A binder for this site has to cover oily side chains that lie among long, charged ones, on a surface built from helices, strands and loops. Burying the first kind can pay well, but burying a charge without a partner is costly. The target was an HTH arsR-type domain-containing protein from Thermanaerothrix.

Target sequence: MNENSAFTDPYDSLAALFRALSHPARLAILEVLREGEACVCHIETLLGLRQAYVSQQLMLLRQSRLVSMRRQGWNVFYYISDPRVFEVLDQARAMLPAPLPPLPRTPASQCTCPKCRIAPQMQ

The starting design was a 66-residue minibinder: QSEAEDLVAERNNDAQNQAFRKLAKLLEAGKISAEEAKRLFFETMAEMDKKMEAELREVRELERRQ

Predicted complex (target, then binder):
């Protein structure tokens, strides 16, 4: 009954959600976005990751419907699609033997990315 | 539907960021003036947006035919 069975097909979507969550960089990106939307440059600066790597992880999070994007001017901002993901993650944290250290936090207004920092000065 | 469009927009945004960083380095090195940098910035971003919009139209047409 259980080998490659139709009875397990309903769990495919739940398994996909957990696969999307099962990566340290993606979990850290979600934590950055918990407080609000961010551009790729802000995320890469805060986490110390390269832009191409962050963009790849954001694409995977978008395809899993955990993250959405919007364009404003020349920038793209990412934000949490469904904040209930944090209820899942917070319960999972409670299962760990020690709490995770907090991520560094920088307000979007203090973002040092080229588009946010330089474009207004060139006005 | 919208996934292919999102990929086009993401790639364009990444390319614009790379182009902007190159212009900023030229300005900091004194190889272009501030006025030249502003002009090239707007021209480059506008041209890349035009190319992205053309790609989006192509993607939408292909998805409509699927």
């Amino acid at each position: 009954m259980n080998e490659n069975s139709a009875f397990t097909d309903p769990y495919d979507s739940l398994a996909a959600l957990f696969r999307a969550l099962s990566h340290p960089a993606r979990l850290a990106i979600l934590e950055v976005l918990r407080e609000g939307e961010a551009c790729v440059c802000h995320i890469e600066t805060l986490l110390g990751l390269r832009q191409a790597y962050v963009s790849q992880q954001l694409m995977l999070l978008r395809q899993s419907r955990l993250v959405s994007m919007r364009r404003q001017g020349w920038n793209v901002f990412y934000y949490i699609s469904d904040p209930r993901v944090f209820e899942v993650l917070d319960q999972a944290r409670a299962m760990l033997p020690a709490p995770l250290p907090p991520l560094p936090r920088t307000p979007a207004s203090q973002c040092t990315c080229p588009k946010c920092r330089i474009a207004p000065q060139m006005q | 539907q919208s996934e292919a469009e999102d990929l086009v927009a993401e790639r364009n945004n990444d390319a614009q960021n790379q182009a902007f960083r190159k212009l900023a380095k030229l300005l900091e090195a004194g190889k272009i003036s501030a006025e030249e940098a502003k002009r090239l910035f707007f021209e480059t971003m506008a041209e890349m947006d035009k190319k992205m919009e053309a790609e989006l139209r192509e993607v939408r047409e292909l998805e409509r035919r699927q």

All structures were computed, and the effect of each sequence change was judged from a prediction of the interface, with nothing measured. The starting design had no reliable placement on the target. Below, substituted residues always belong to the binder, and their contact partners to the target.

The first candidate changed F to Y at position 41, in the second helix, where no contacts could yet be assigned. It ranked lower than the start and was dropped. Its placement also remained uncertain, so there were no contacts to explain the decline.

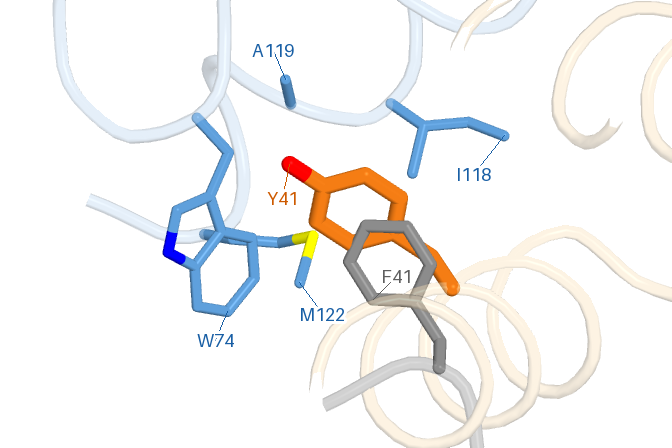
F to Y at position 41 near target W74, I118, A119 and M122, with the old side chain gray, the new one orange and target residues blue. Only one of the repeated predictions is pictured each time, with dashes for its possible hydrogen bonds; a bond that most other predictions lack is treated as absent in the text.

The next candidate combined F to Y at position 41 with F to L at position 20 and E to D at position 28, both in the first helix and likewise without known partners. Computed binding went up, and this became the working design. A defined complex emerged: L20 lay against K115, D28 formed a salt bridge with R117, and Y41 rested on W74, I118 and A119. Since tyrosine alone had not helped, the gain presumably needed one or both of the other substitutions.

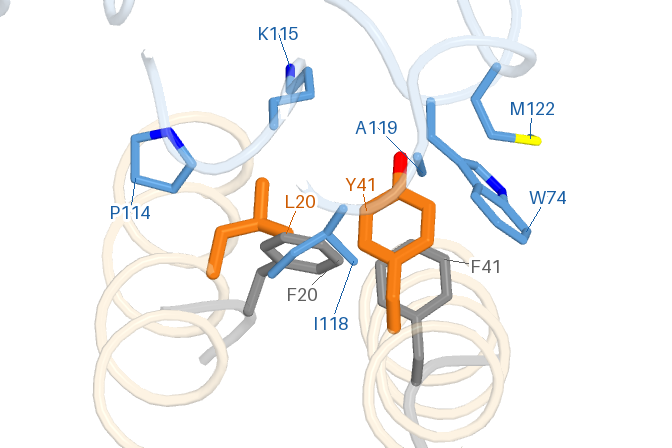
F to Y at position 41 and F to L at position 20, with target W74, P114, K115 and I118.

Then came E to T at position 3, D to Y at position 6 and E to D at position 53. Binder E3 and D6 had both paired with R62, while also touching Q63 and M69 respectively, and E53 had paired with R71. The candidate ranked lower and could no longer be placed reliably. Removing acids from around the target's R62 was a plausible cause, though the shorter acid at 53 may have contributed.

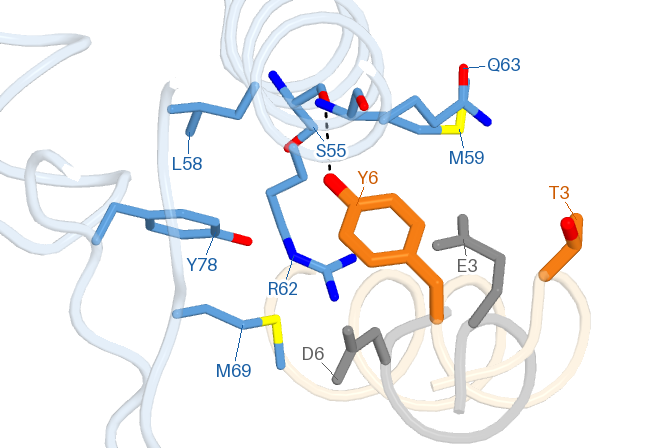
D to Y at position 6 and E to T at position 3, near target M59, R62, Q63 and M69.

A to I at position 9 replaced a first-helix methyl group that only grazed the strand residues M69, R71 and V76. Computed binding rose sharply, and the substitution was kept. I9 packed against M69 and R71, suggesting that its branched hydrocarbon filled space alanine had left empty. Even arginine offers a nonpolar surface along its stalk.

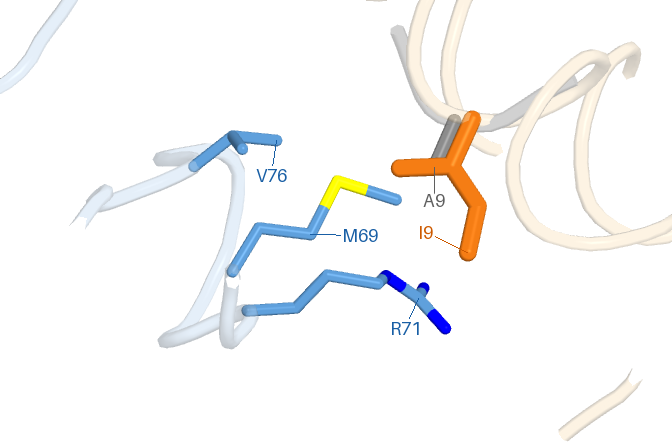
A to I at position 9, with target M69, R71 and V76.

Farther along that helix, A to L at position 24 enlarged a residue resting on P114. The ranking was essentially unchanged, so alanine stayed. Leucine reached R117 and I118 as well, but the added contact brought no predicted benefit.

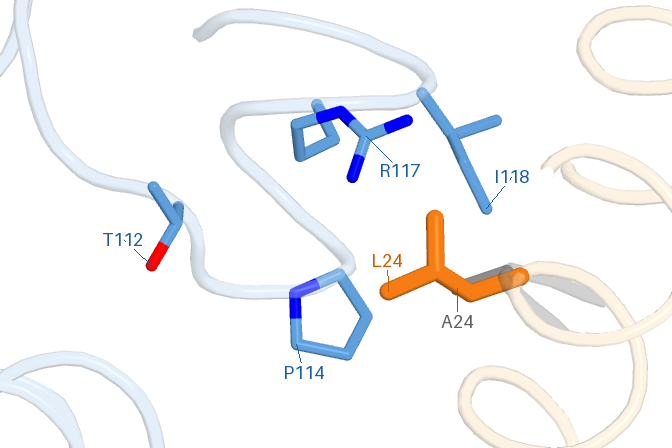
A to L at position 24, with target P114, R117 and I118.

Q to N at position 18 shortened a first-helix amide that just brushed Q51. Computed binding held level, and Q18 was retained. Asparagine made the same marginal contact, as might be expected at the rim of an interface.

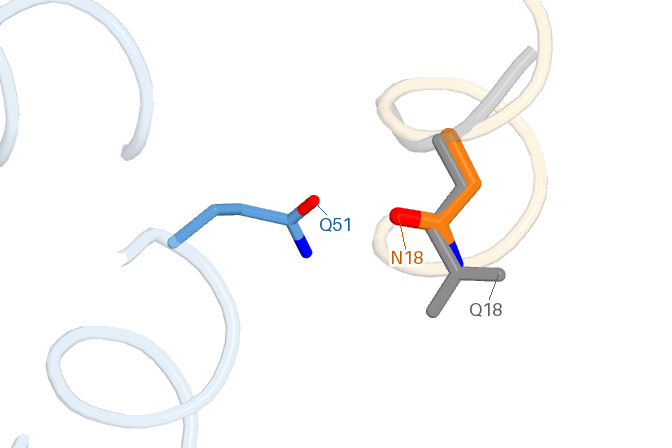
Q to N at position 18, beside target Q51.

Another candidate made D to E at position 6, I to M at position 9 and D to W at position 28. The old residues had supplied salt bridges to R62 and R117 and, through I9, packing on M69 and R71. It ranked far lower, with no dependable binding arrangement. Tryptophan could not replace an ion pair, and flexible methionine may have fitted less well than isoleucine, but the effects could not be separated.

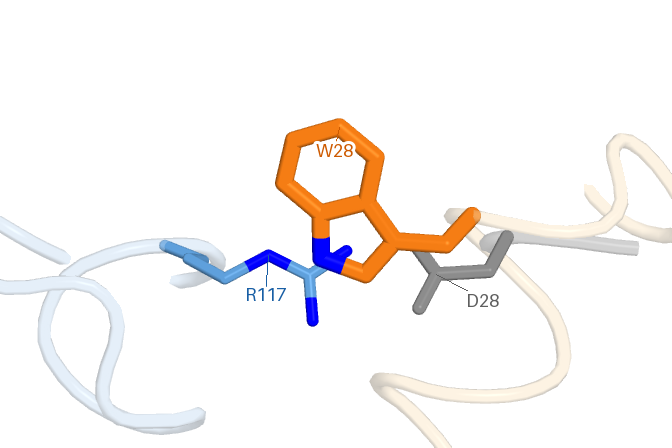
D to W at position 28 near target R117, with the variant laid onto the earlier design's pose.

N to T at position 13 was tested with F to S at position 42 and M to I at position 45. Binder N13 had leaned on V76, F42 on W74 and M122, and M45 on W74. These were predicted to destabilize the complex strongly. T13 only skimmed V40 and V76. S42 and I45 still met W74, but binder Y41 lost it and picked up M122, which S42 did not reach. Thinner coverage of V76 and the loop tryptophan may have been the cost.

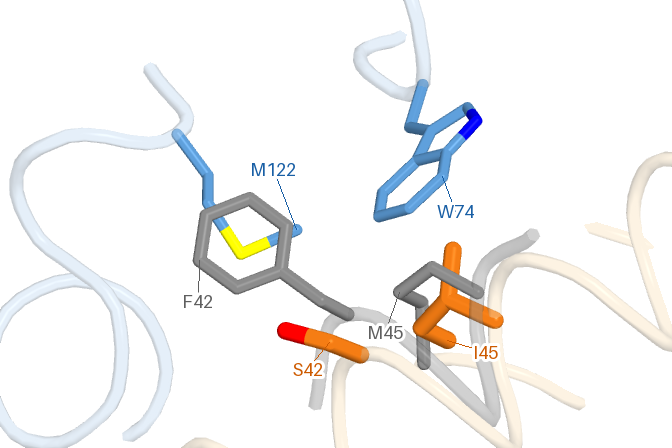
F to S at position 42 and M to I at position 45, with target W74 and M122.

Next were E to R at position 3, A to E at position 24 and M to Q at position 52. E3 had engaged R62 and Q63, A24 had sat on P114, and M52 had hardly reached R71. Computed binding fell steeply. E24 gained a salt bridge to R117 and Q52 stayed marginal, but R3 kept only a glancing contact with Q63, and binder L7 came off M59. Reversing the charge beside the target's R62 probably loosened that end of the helix.

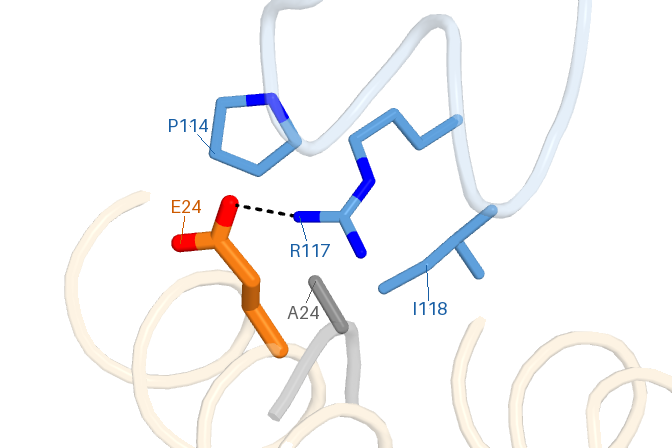
A to E at position 24, with target P114, R117 and I118.

Q to E at position 18 put a charge on the residue brushing Q51. The candidate ranked about level and was not adopted. E18 remained peripheral, and although binder F42 lost contact with M122, that made little apparent difference.

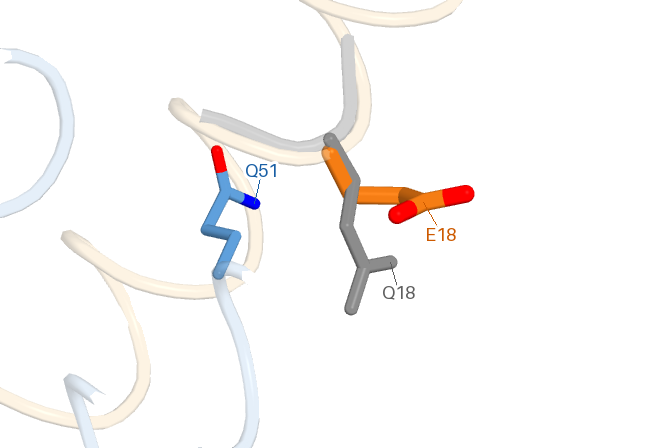
Q to E at position 18, beside target Q51.

The following candidate carried E to D at position 3, L to H at position 7 and L to R at position 23. E3 had held R62 and Q63, L7 had covered M59, and L23 had lightly touched I118. It ranked much lower. D3 kept the salt bridge but lost Q63, H7 scarcely reached M59 or R62, and R23 found no stable partner. Contacts shifted elsewhere too, with new hydrogen bonds from binder N13 and Q16 to K115. These seemingly could not make up for shortening the acid and trading leucines for polar residues.

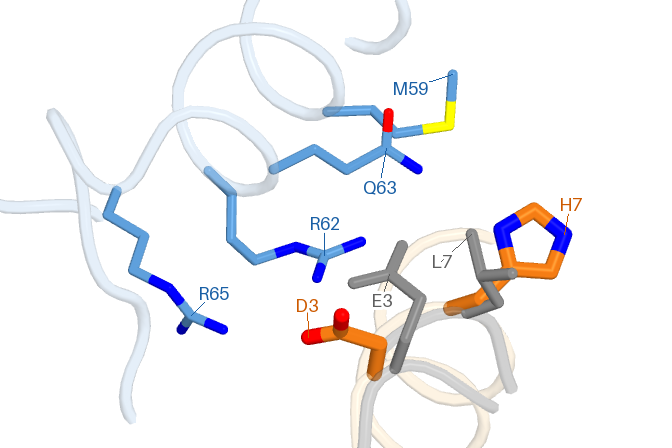
E to D at position 3 and L to H at position 7, with target M59, R62 and Q63.

F to Y at position 42 added a hydroxyl to the ring lying against W74 and M122. Computed binding hardly moved, and F42 stayed. Tyrosine kept W74 and exchanged M122 for A119, apparently an even trade.

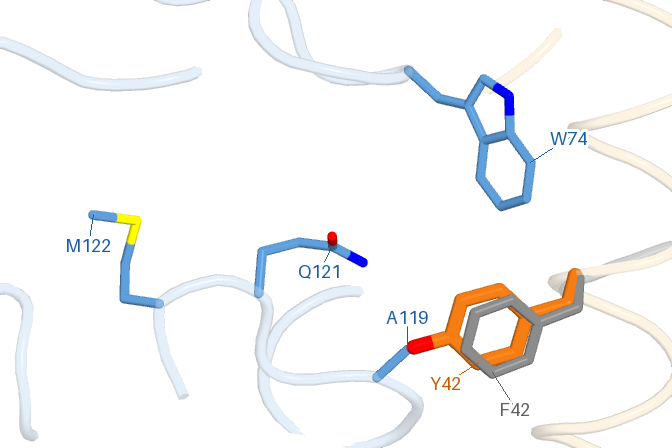
F to Y at position 42, with target W74, A119 and M122.

A to G at position 24, F to E at position 42 and L to Y at position 56 altered residues that had touched P114, the W74 and M122 pair, and, faintly, R71. The combination was predicted to destabilize the complex. G24 lost P114 and only grazed R117 and I118, E42 retained just W74, and Y56 had no consistent contact. Lost nonpolar packing and glycine's poor helix propensity were both possible reasons.

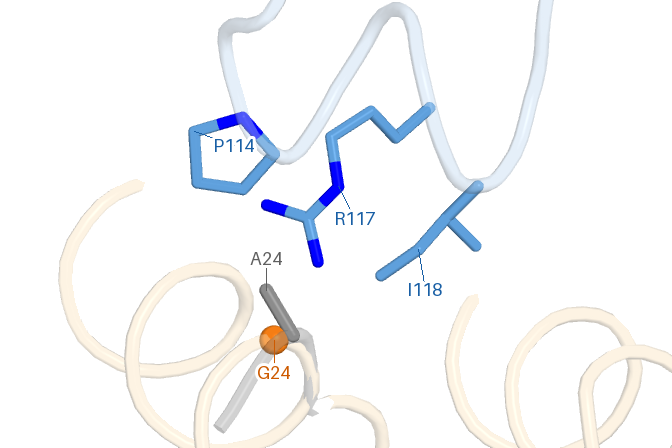
A to G at position 24, with target P114, R117 and I118.

I to Y at position 9 came with L to F at position 20 and A to T at position 24. I9 had packed on M69 and R71, L20 by now on P114, K115 and I118, and A24 on P114. The ranking dropped a long way, and the placement became uncertain. Aromatic rings may have been too bulky where aliphatic side chains had fitted, though threonine could also have played a part.

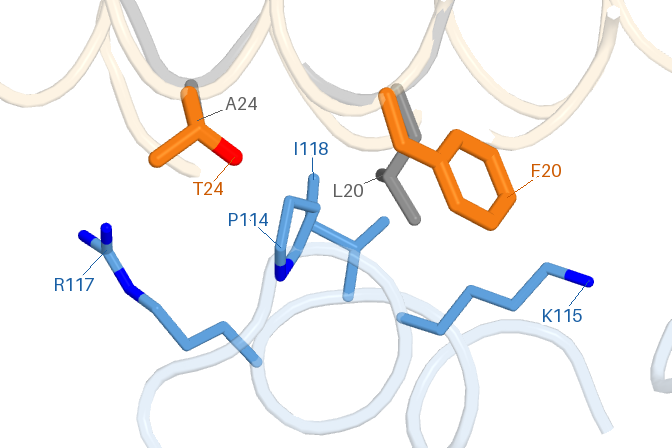
L to F at position 20 and A to T at position 24, with target P114, K115 and I118.

R to N at position 21, M to Y at position 45 and A to I at position 46 replaced a salt-bridge partner of E44 and two residues lying on W74. Computed binding went down. N21 made only slight contact with E44, Q51 and P114. Y45 and I46 still touched W74, but binder D49 lost that contact and Y41 lost I118. The missing ion pair, crowding around the tryptophan, or both could have accounted for it.

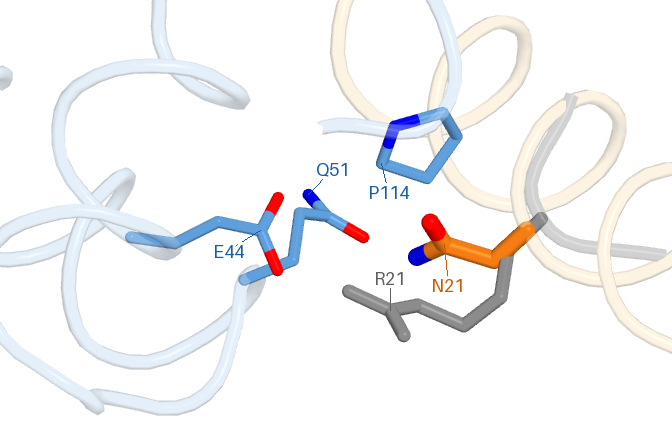
R to N at position 21, with target E44, Q51 and P114.

A further candidate made E to R at position 10, N to L at position 13 and D to A at position 49. E10 had paired with R62 while lying on M59 and M69, N13 had touched V76, and D49 had paired with R71 beside W74. It ranked far lower and had no trustworthy pose. The likeliest reason was electrostatic, since both target arginines lost an acid and R62 gained a positive neighbor.

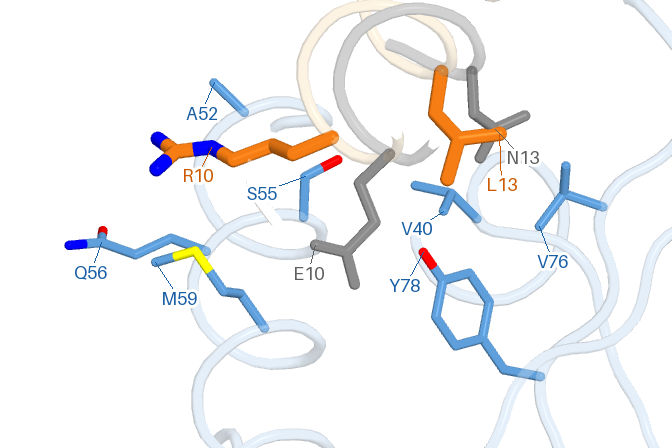
E to R at position 10 and N to L at position 13, with target V40, S55, M59 and V76.

D to F at position 14 was joined by K to A at position 25 and F to K at position 42. D14 had hydrogen-bonded to S55, K25 had no regular partner, and F42 had packed on W74 and M122. This set was predicted to stabilize the complex and became the working design. F14 lay against Q51 and A52, with a backbone hydrogen bond to Q51. A25 remained free, and K42 preserved both contacts, presumably through its hydrocarbon chain. The new packing at 14 was an attractive explanation, but it was never tested alone.

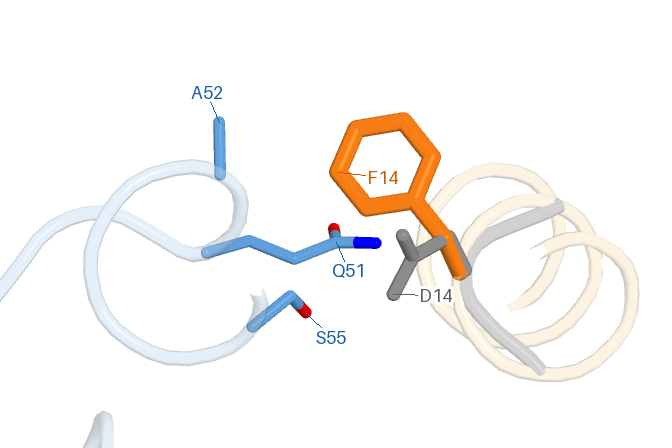
D to F at position 14, with target Q51, A52 and S55.

D to N at position 28, Y to L at position 41 and E to D at position 53 changed the partner of R117, the ring spanning W74, I118, A119 and M122, and a partner of R71. Computed binding dropped heavily. D53 kept its salt bridge, but N28 lost R117 and L41 reached only W74 and I118. Binder A24, A37 and A46 also lost their packing, although E10 gained a hydrogen bond to Y78. Losing the charge and the broad ring together may have unseated this side of the interface.

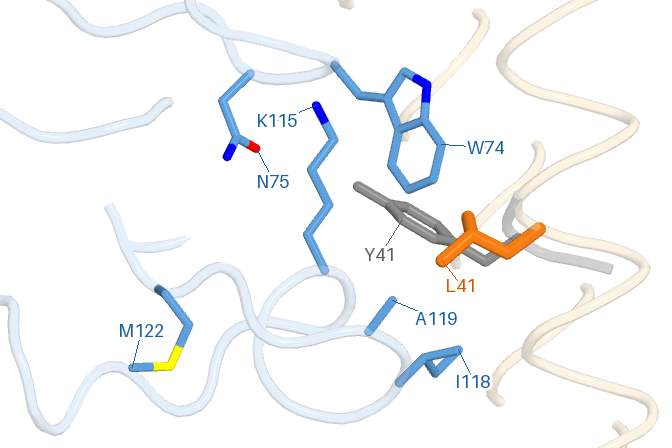
Y to L at position 41, with target W74, I118, A119 and M122.

The best design overall was thus the one carrying I9, F14, L20, A25, D28, Y41 and K42. It ranked far higher than the start, with a confidently predicted interface.

Final sequence: QSEAEDLVIERNNFAQNQALRKLAALLDAGKISAEEAKRLYKETMAEMDKKMEAELREVRELERRQ

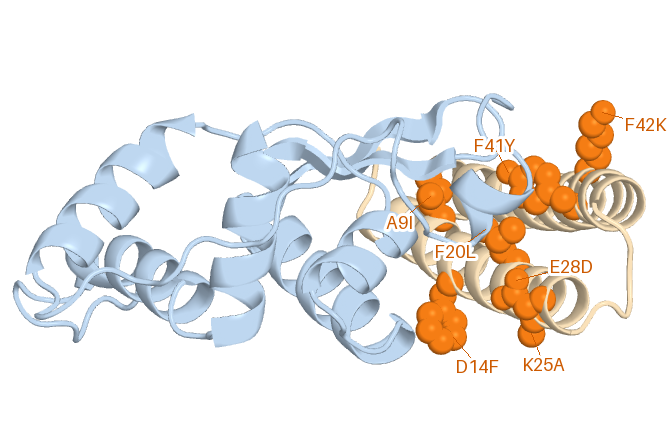
The final complex, with the target pale blue, the binder pale orange and side chains that differ from the start as orange spheres.

For this target, the predictions favored acids facing its arginines: binder E3, D6 and E10 at R62, D49 and E53 at R71, and D28 at R117, with binder R21 answering E44. Among these they favored fitted nonpolar packing, most clearly I9 against M69 and R71, the only gain isolated to a single substitution. The rest of the preferred surface placed L7 on M59, F14 on Q51 and A52, L20 on P114, K115 and I118, and Y41, M45 and A46 around W74. Position 42 accepted an aromatic ring or, in combination, lysine, while changes at 18 and leucine at 24 made little difference. The things to avoid, inferred from combined substitutions, were removing or reversing the paired charges, putting aromatic rings at 9 and 20, and shrinking the side chains at 41 and 42.